# Mutating a minibinder against a STAS/SEC14 domain-containing protein

The target is a STAS/SEC14 domain-containing protein from Bacteroidota.

Target sequence, possibly one domain of the protein: MSYCKVIDYKGVKMVYTDIENTNGGEAIPTFDAVQKLVAEFPDKSVLSCVNATNARFNKELLSKIKETVKKNNPKSKATVVCGLSKLSTLILNSIIAATGRKMKLFDSVEEGQKWLYEYEMSTSKQSATA

Starting minibinder sequence: MSARERREAMEAAIEGIAQGYSLQELVSILPHVLLRNIFRLVREGALIRRFRREMRKSPEFARNARKWLRQLEAFIASGKMEEYLQ

All structures here are predicted, and every binding outcome is computed from them rather than measured.

## Design 1: Glu25Leu

In the starting design, our first running best, Glu25 on helix 2 forms a salt bridge with target Arg56. Does Glu25Leu improve complementarity at the interface?

Result: No, predicted binding worsens sharply. The binder can no longer be placed reliably on the target, probably because leucine has no charge to pair with the arginine.

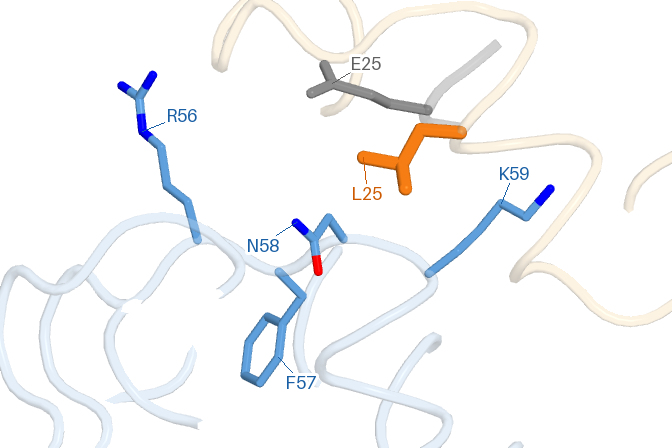
Glu25Leu, with the old side chain gray, the new one orange, and target Arg56, Phe57, Asn58 and Lys59 blue. In every panel, a dashed line is a polar contact in that particular model; some don't hold up in repeat predictions, and the text doesn't count them.

## Design 2: Glu25Tyr

Tyrosine offers target Arg56 an aromatic ring and a hydroxyl in place of the salt-bridging glutamate. Does the binder bind better with Glu25Tyr?

Result: No, it is predicted to bind far worse. No dependable complex emerges. Tyrosine can stack against arginine, but here that seems a poor substitute for a charge pair.

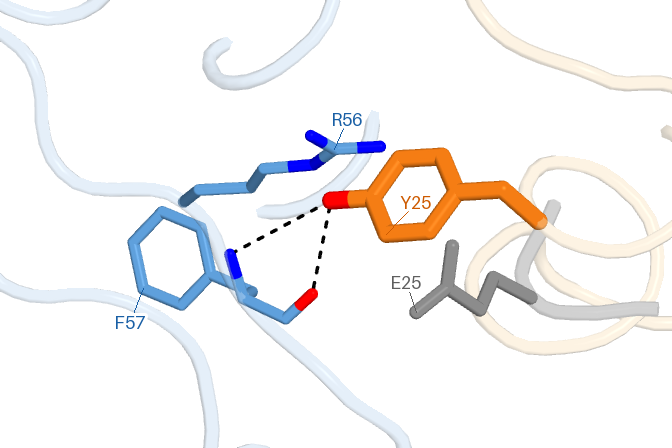
Glu25Tyr beside target Arg56 and Phe57.

## Design 3: Tyr21Ala

Binder Tyr21, in the loop between helices 1 and 2, rests against target Arg56 and Leu87 and hydrogen-bonds to the backbone of target Phe57. Which word fits the binding of Tyr21Ala: stronger or weaker?

Result: Much weaker, in the prediction. The binder's position becomes uncertain, presumably because a methyl group supplies neither the ring's packing nor the hydroxyl's hydrogen bonding.

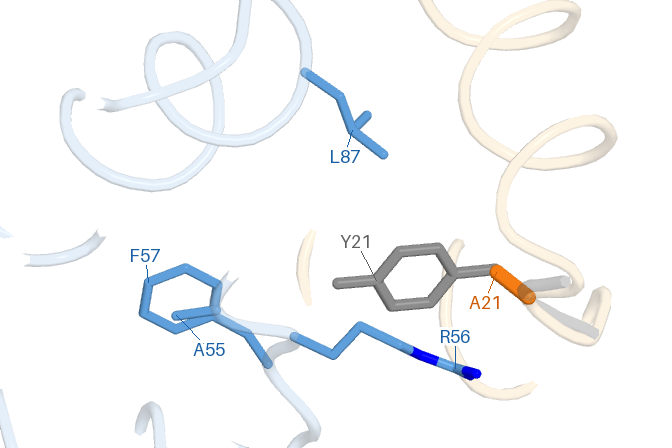
Tyr21Ala laid onto the earlier design's pose, with target Ala55, Arg56, Phe57 and Leu87.

## Design 4: Arg6Asp

Binder Arg6, on helix 1, makes no lasting contact with the target. Is the charge reversal Arg6Asp neutral as far as binding goes?

Result: Yes, it is computed to be about neutral. Aspartate makes no lasting contact either, which likely explains the tolerance. Binder Leu30 loses touch with target Leu87 at no evident cost. The starting design remains the running best.

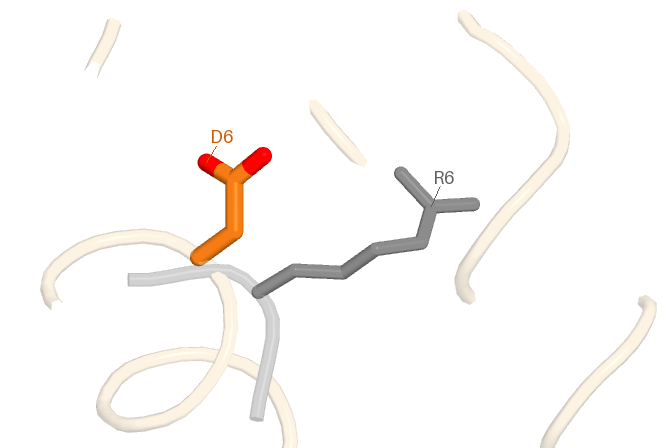
Arg6Asp, with no target residue near enough to draw.

## Design 5: Glu25Lys

Another charge reversal falls on binder Glu25, the salt-bridge partner of target Arg56. In what direction, if any, would Glu25Lys move binding?

Result: Predicted binding moves steeply downward. The model finds no convincing arrangement of the two proteins. Lysine may repel the arginine, but since uncharged replacements also fare badly, the lost salt bridge is the likely common cause.

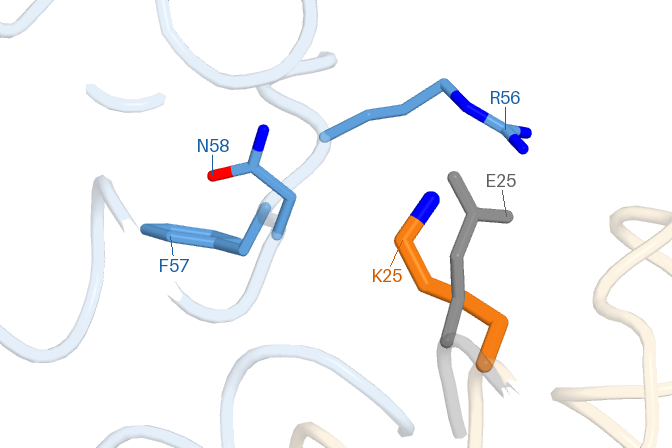
Glu25Lys near target Arg56, Phe57 and Asn58.

## Design 6: Ile29Phe

Binder Ile29, on helix 2, nestles among target Asn58, Leu62 and Ile91. How would you summarise the binding consequence of Ile29Phe?

Result: Reduced binding is predicted, and the complex is too uncertain to read contacts from. Both residues are hydrophobic, so the trouble is probably shape: a broad, rigid ring where a compact, branched side chain fits.

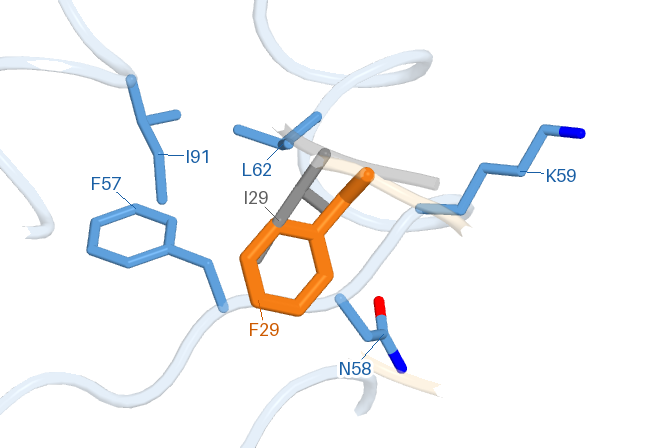
Ile29Phe among target Phe57, Asn58, Lys59, Leu62 and Ile91.

## Design 7: Tyr21Gln

Glutamine can form hydrogen bonds, as binder Tyr21 does with the backbone of target Phe57 while touching target Arg56 and Leu87. Does Tyr21Gln improve the fit at the interface?

Result: No, modelled binding worsens greatly. The binder has no well-defined placement, suggesting that a flexible polar side chain cannot stand in for a hydroxyl held on a rigid ring.

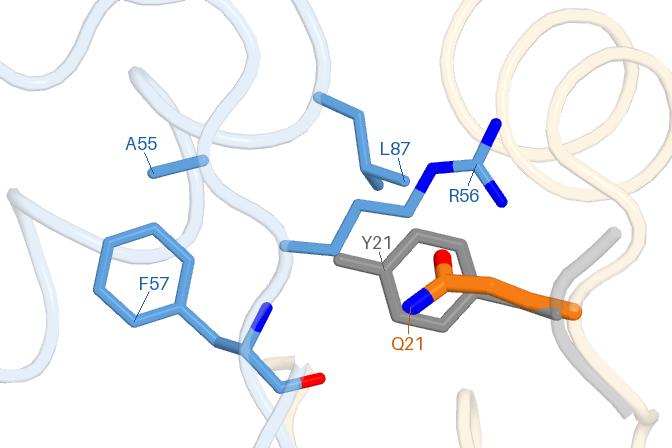
Tyr21Gln with target Ala55, Arg56, Phe57 and Leu87.

## Design 8: Gln19Lys

Binder Gln19, on helix 1, hydrogen-bonds through its backbone to target Arg56. Does the binder hold the target better with Gln19Lys?

Result: Yes, it is predicted to bind better. Lys19 keeps the backbone bond and adds a hydrogen bond to target Ser85. Lysine's longer reach plausibly brings a donor within range of the serine. This design becomes the running best, and Lys19 is carried forward.

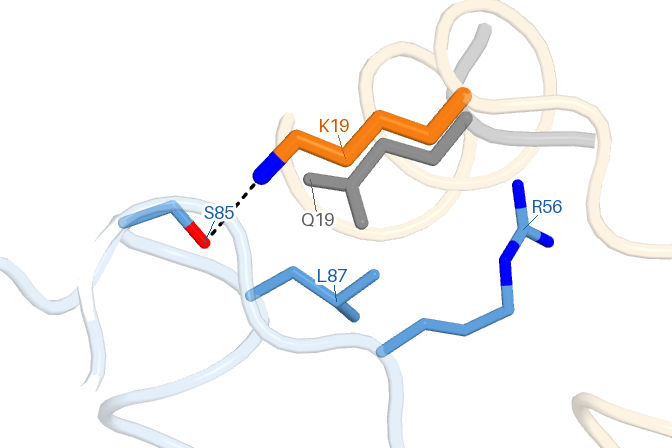
Gln19Lys with target Arg56, Ser85 and Leu87.

## Design 9: Tyr21His

Histidine is both aromatic and polar, like the binder tyrosine that meets target Arg56, Phe57 and Leu87. Is binding stronger or weaker with Tyr21His?

Result: Far weaker than the running best, by prediction. No trustworthy binding mode appears. The smaller ring may be unable to reach the backbone of target Phe57 while preserving the packing.

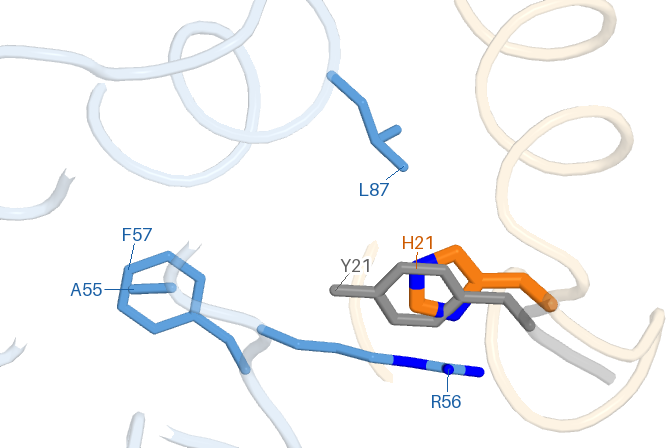
Tyr21His beside target Ala55, Arg56, Phe57 and Leu87.

## Design 10: Tyr21Phe

Phenylalanine differs only by a hydroxyl from binder Tyr21, which lies against target Arg56 and Leu87 and bonds to target Phe57. Is Tyr21Phe a neutral change?

Result: No, it is predicted to be highly detrimental. Even with the ring intact, the binder's placement is unreliable. This points to the hydroxyl, and its likely bond to the target backbone, as a key feature that all the replacements tried here lack.

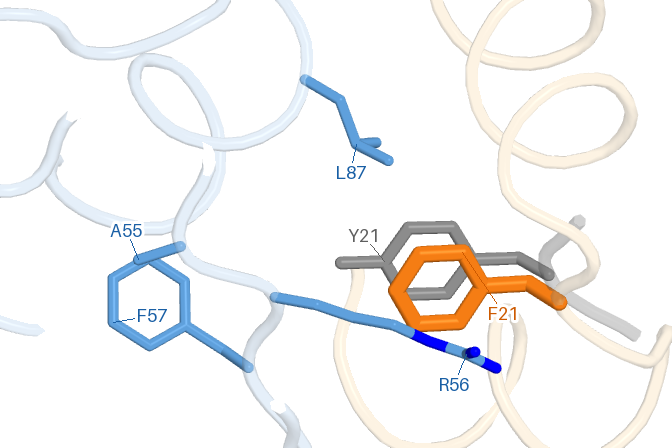
Tyr21Phe near target Ala55, Arg56, Phe57 and Leu87.

## Design 11: Ile29Phe alongside Lys19

Binder Ile29, the neighbour of target Asn58, Leu62 and Ile91, again becomes phenylalanine, now with Lys19 present. Which way, if any, would Ile29Phe move binding?

Result: Far downward in the computed ranking. Again no clear complex forms in the model. The gain from Lys19 apparently cannot offset a poorly fitting ring.

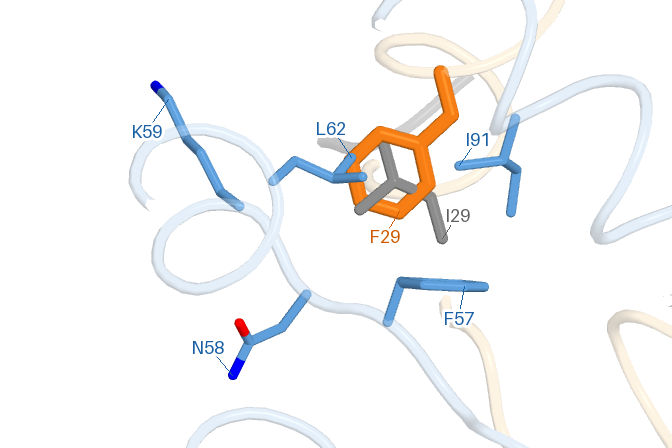
Ile29Phe with target Phe57, Asn58, Lys59, Leu62 and Ile91.

## Design 12: Lys19Asp

Binder Lys19 hydrogen-bonds to target Ser85 and, through its backbone, to target Arg56. What, in brief, does Lys19Asp do to binding?

Result: It reduces predicted binding. Asp19 keeps only the backbone bond. Binder Glu15 also loses its hydrogen bonds to target Ser85 and the Leu87 backbone, along with its packing against that leucine. Aspartate is probably too short to reach the serine, and its charge may push away Glu15, one helical turn distant. Lys19 stays.

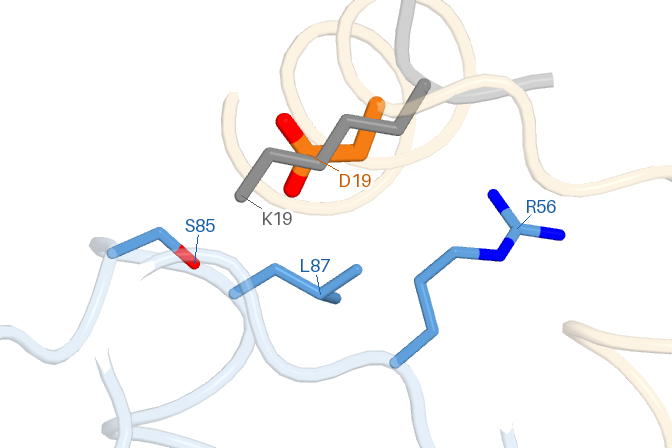
Lys19Asp beside target Arg56, Ser85 and Leu87.

## Design 13: Leu30Phe

Binder Leu30, in the loop after helix 2, leans on target Leu87 and Ile91. Does Leu30Phe improve complementarity with this hydrophobic patch?

Result: No, computed binding worsens. Phenylalanine touches the same target residues, so the contacts alone do not explain the decline.

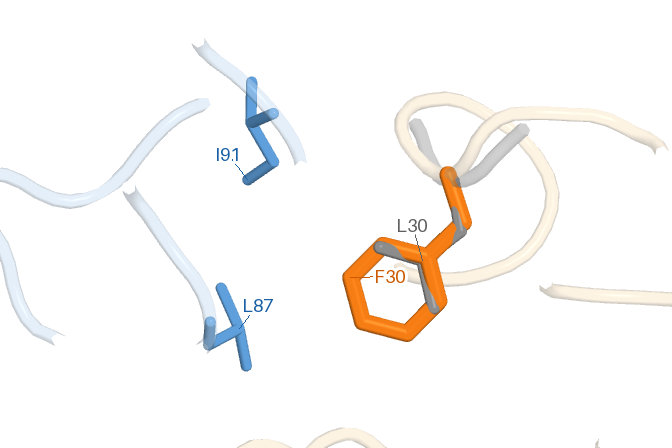
Leu30Phe with target Leu87 and Ile91.

## Design 14: Ser28Asn

Binder Ser28, on helix 2, sits against target Lys59. Does the binder bind better with Ser28Asn?

Result: No, predicted binding is about the same. Asn28 keeps the contact with the lysine, and exchanging one neutral polar group for a larger one seems to matter little. The running best keeps its serine.

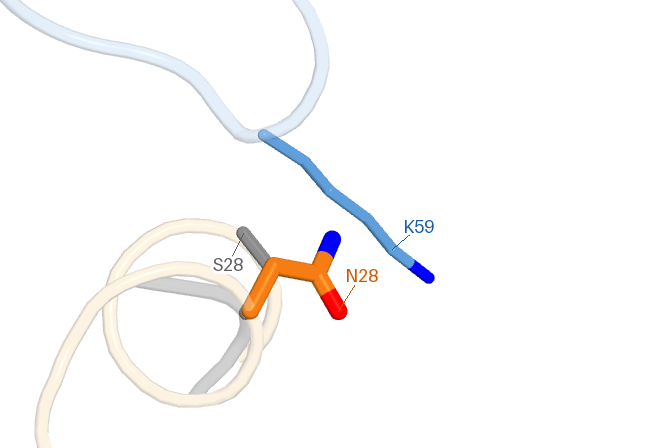
Ser28Asn next to target Lys59.

## Design 15: Ser28Asp

The same binder serine, in contact with target Lys59, now becomes aspartate. Which word would you pick for the binding of Ser28Asp: stronger or weaker?

Result: Much stronger, as predicted binding goes. Asp28 still lies against target Lys59, though no salt bridge is seen. Because the similarly sized asparagine brings no gain, attraction between opposite charges is the likely reason. The running best now carries Lys19 and Asp28.

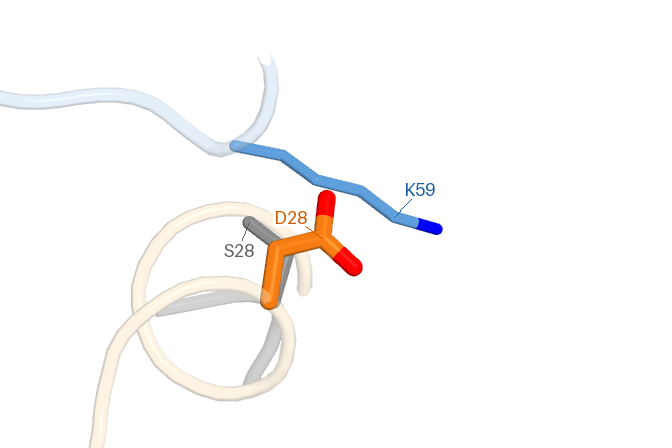
Ser28Asp next to target Lys59.

## Design 16: Leu34Ala

Binder Leu34, on helix 3, makes a hydrophobic contact with target Leu90. Is Leu34Ala neutral for binding?

Result: No, it is predicted to be beneficial, and the mutation is kept. Ala34 only grazes target Leu90, but contacts shift elsewhere. Binder Ala12 now meets target Leu87, and binder Glu15 gains a hydrogen bond to the backbone of target Lys86. Binder Glu11 trades a salt bridge with that lysine for packing against it. Meanwhile, binder Lys19 loses its bond to target Ser85, and binder Leu30 parts from target Ile91. The smaller side chain may let the binder settle differently, bringing helix 1 closer, though no single contact explains the gain.

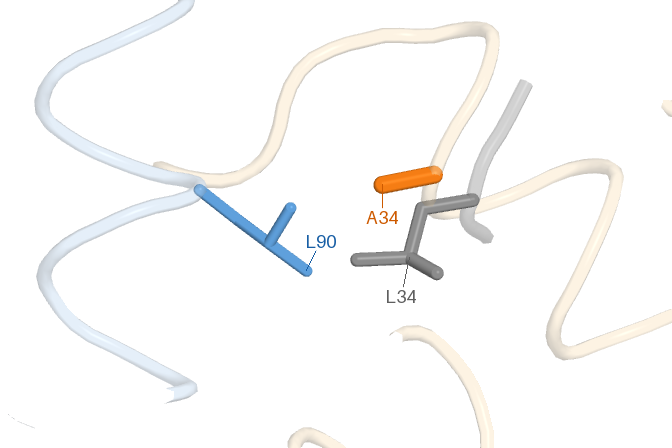
Leu34Ala with target Leu90.

## The overall best design

The best design combines Gln19Lys, Ser28Asp and Leu34Ala. Its predicted binding is far better than that of the starting design, and its interface is modelled with confidence.

Final sequence: MSARERREAMEAAIEGIAKGYSLQELVDILPHVALRNIFRLVREGALIRRFRREMRKSPEFARNARKWLRQLEAFIASGKMEEYLQ

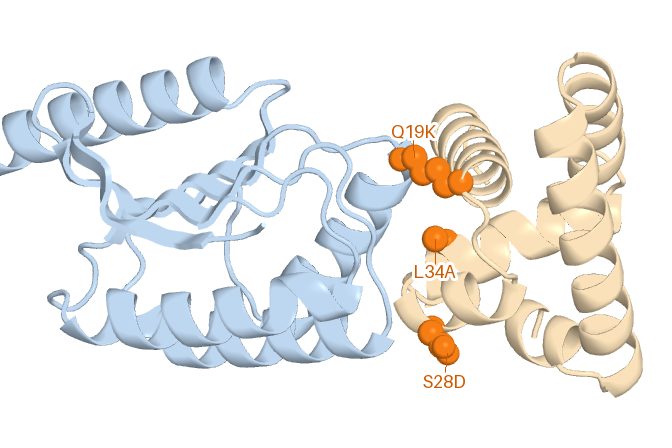
The whole final complex, with the target pale blue, the binder pale orange, and side chains that differ from the start as orange spheres.

## What this target wants from a binder

Along the target loop around Arg56 and the adjoining Lys59, the predictions favor specific polar partners. Binder Glu25 pairs with the arginine, Asp28 sets a negative charge beside the lysine, and Tyr21 supplies both a packing ring and a hydrogen bond to the backbone of target Phe57.

Against target Leu62, Leu87, Leu90 and Ile91, they favor aliphatic side chains, with binder Ile29 and Leu30 each preferred to phenylalanine. Binder Ala12, Leu26 and Pro31 also cover this surface, though no mutation tests them. At binder position 34, alanine is preferred to leucine despite making less direct contact.

Near target Ser85 to Leu87, the favored design has binder Glu15, also untested, as a hydrogen-bond acceptor. Lysine is the best residue tried at binder position 19, although its bond to target Ser85 is absent from the final model.

The predictions argue against removing the acid at binder position 25, replacing Tyr21 even with phenylalanine, putting phenylalanine at 29 or 30, or placing aspartate at 19.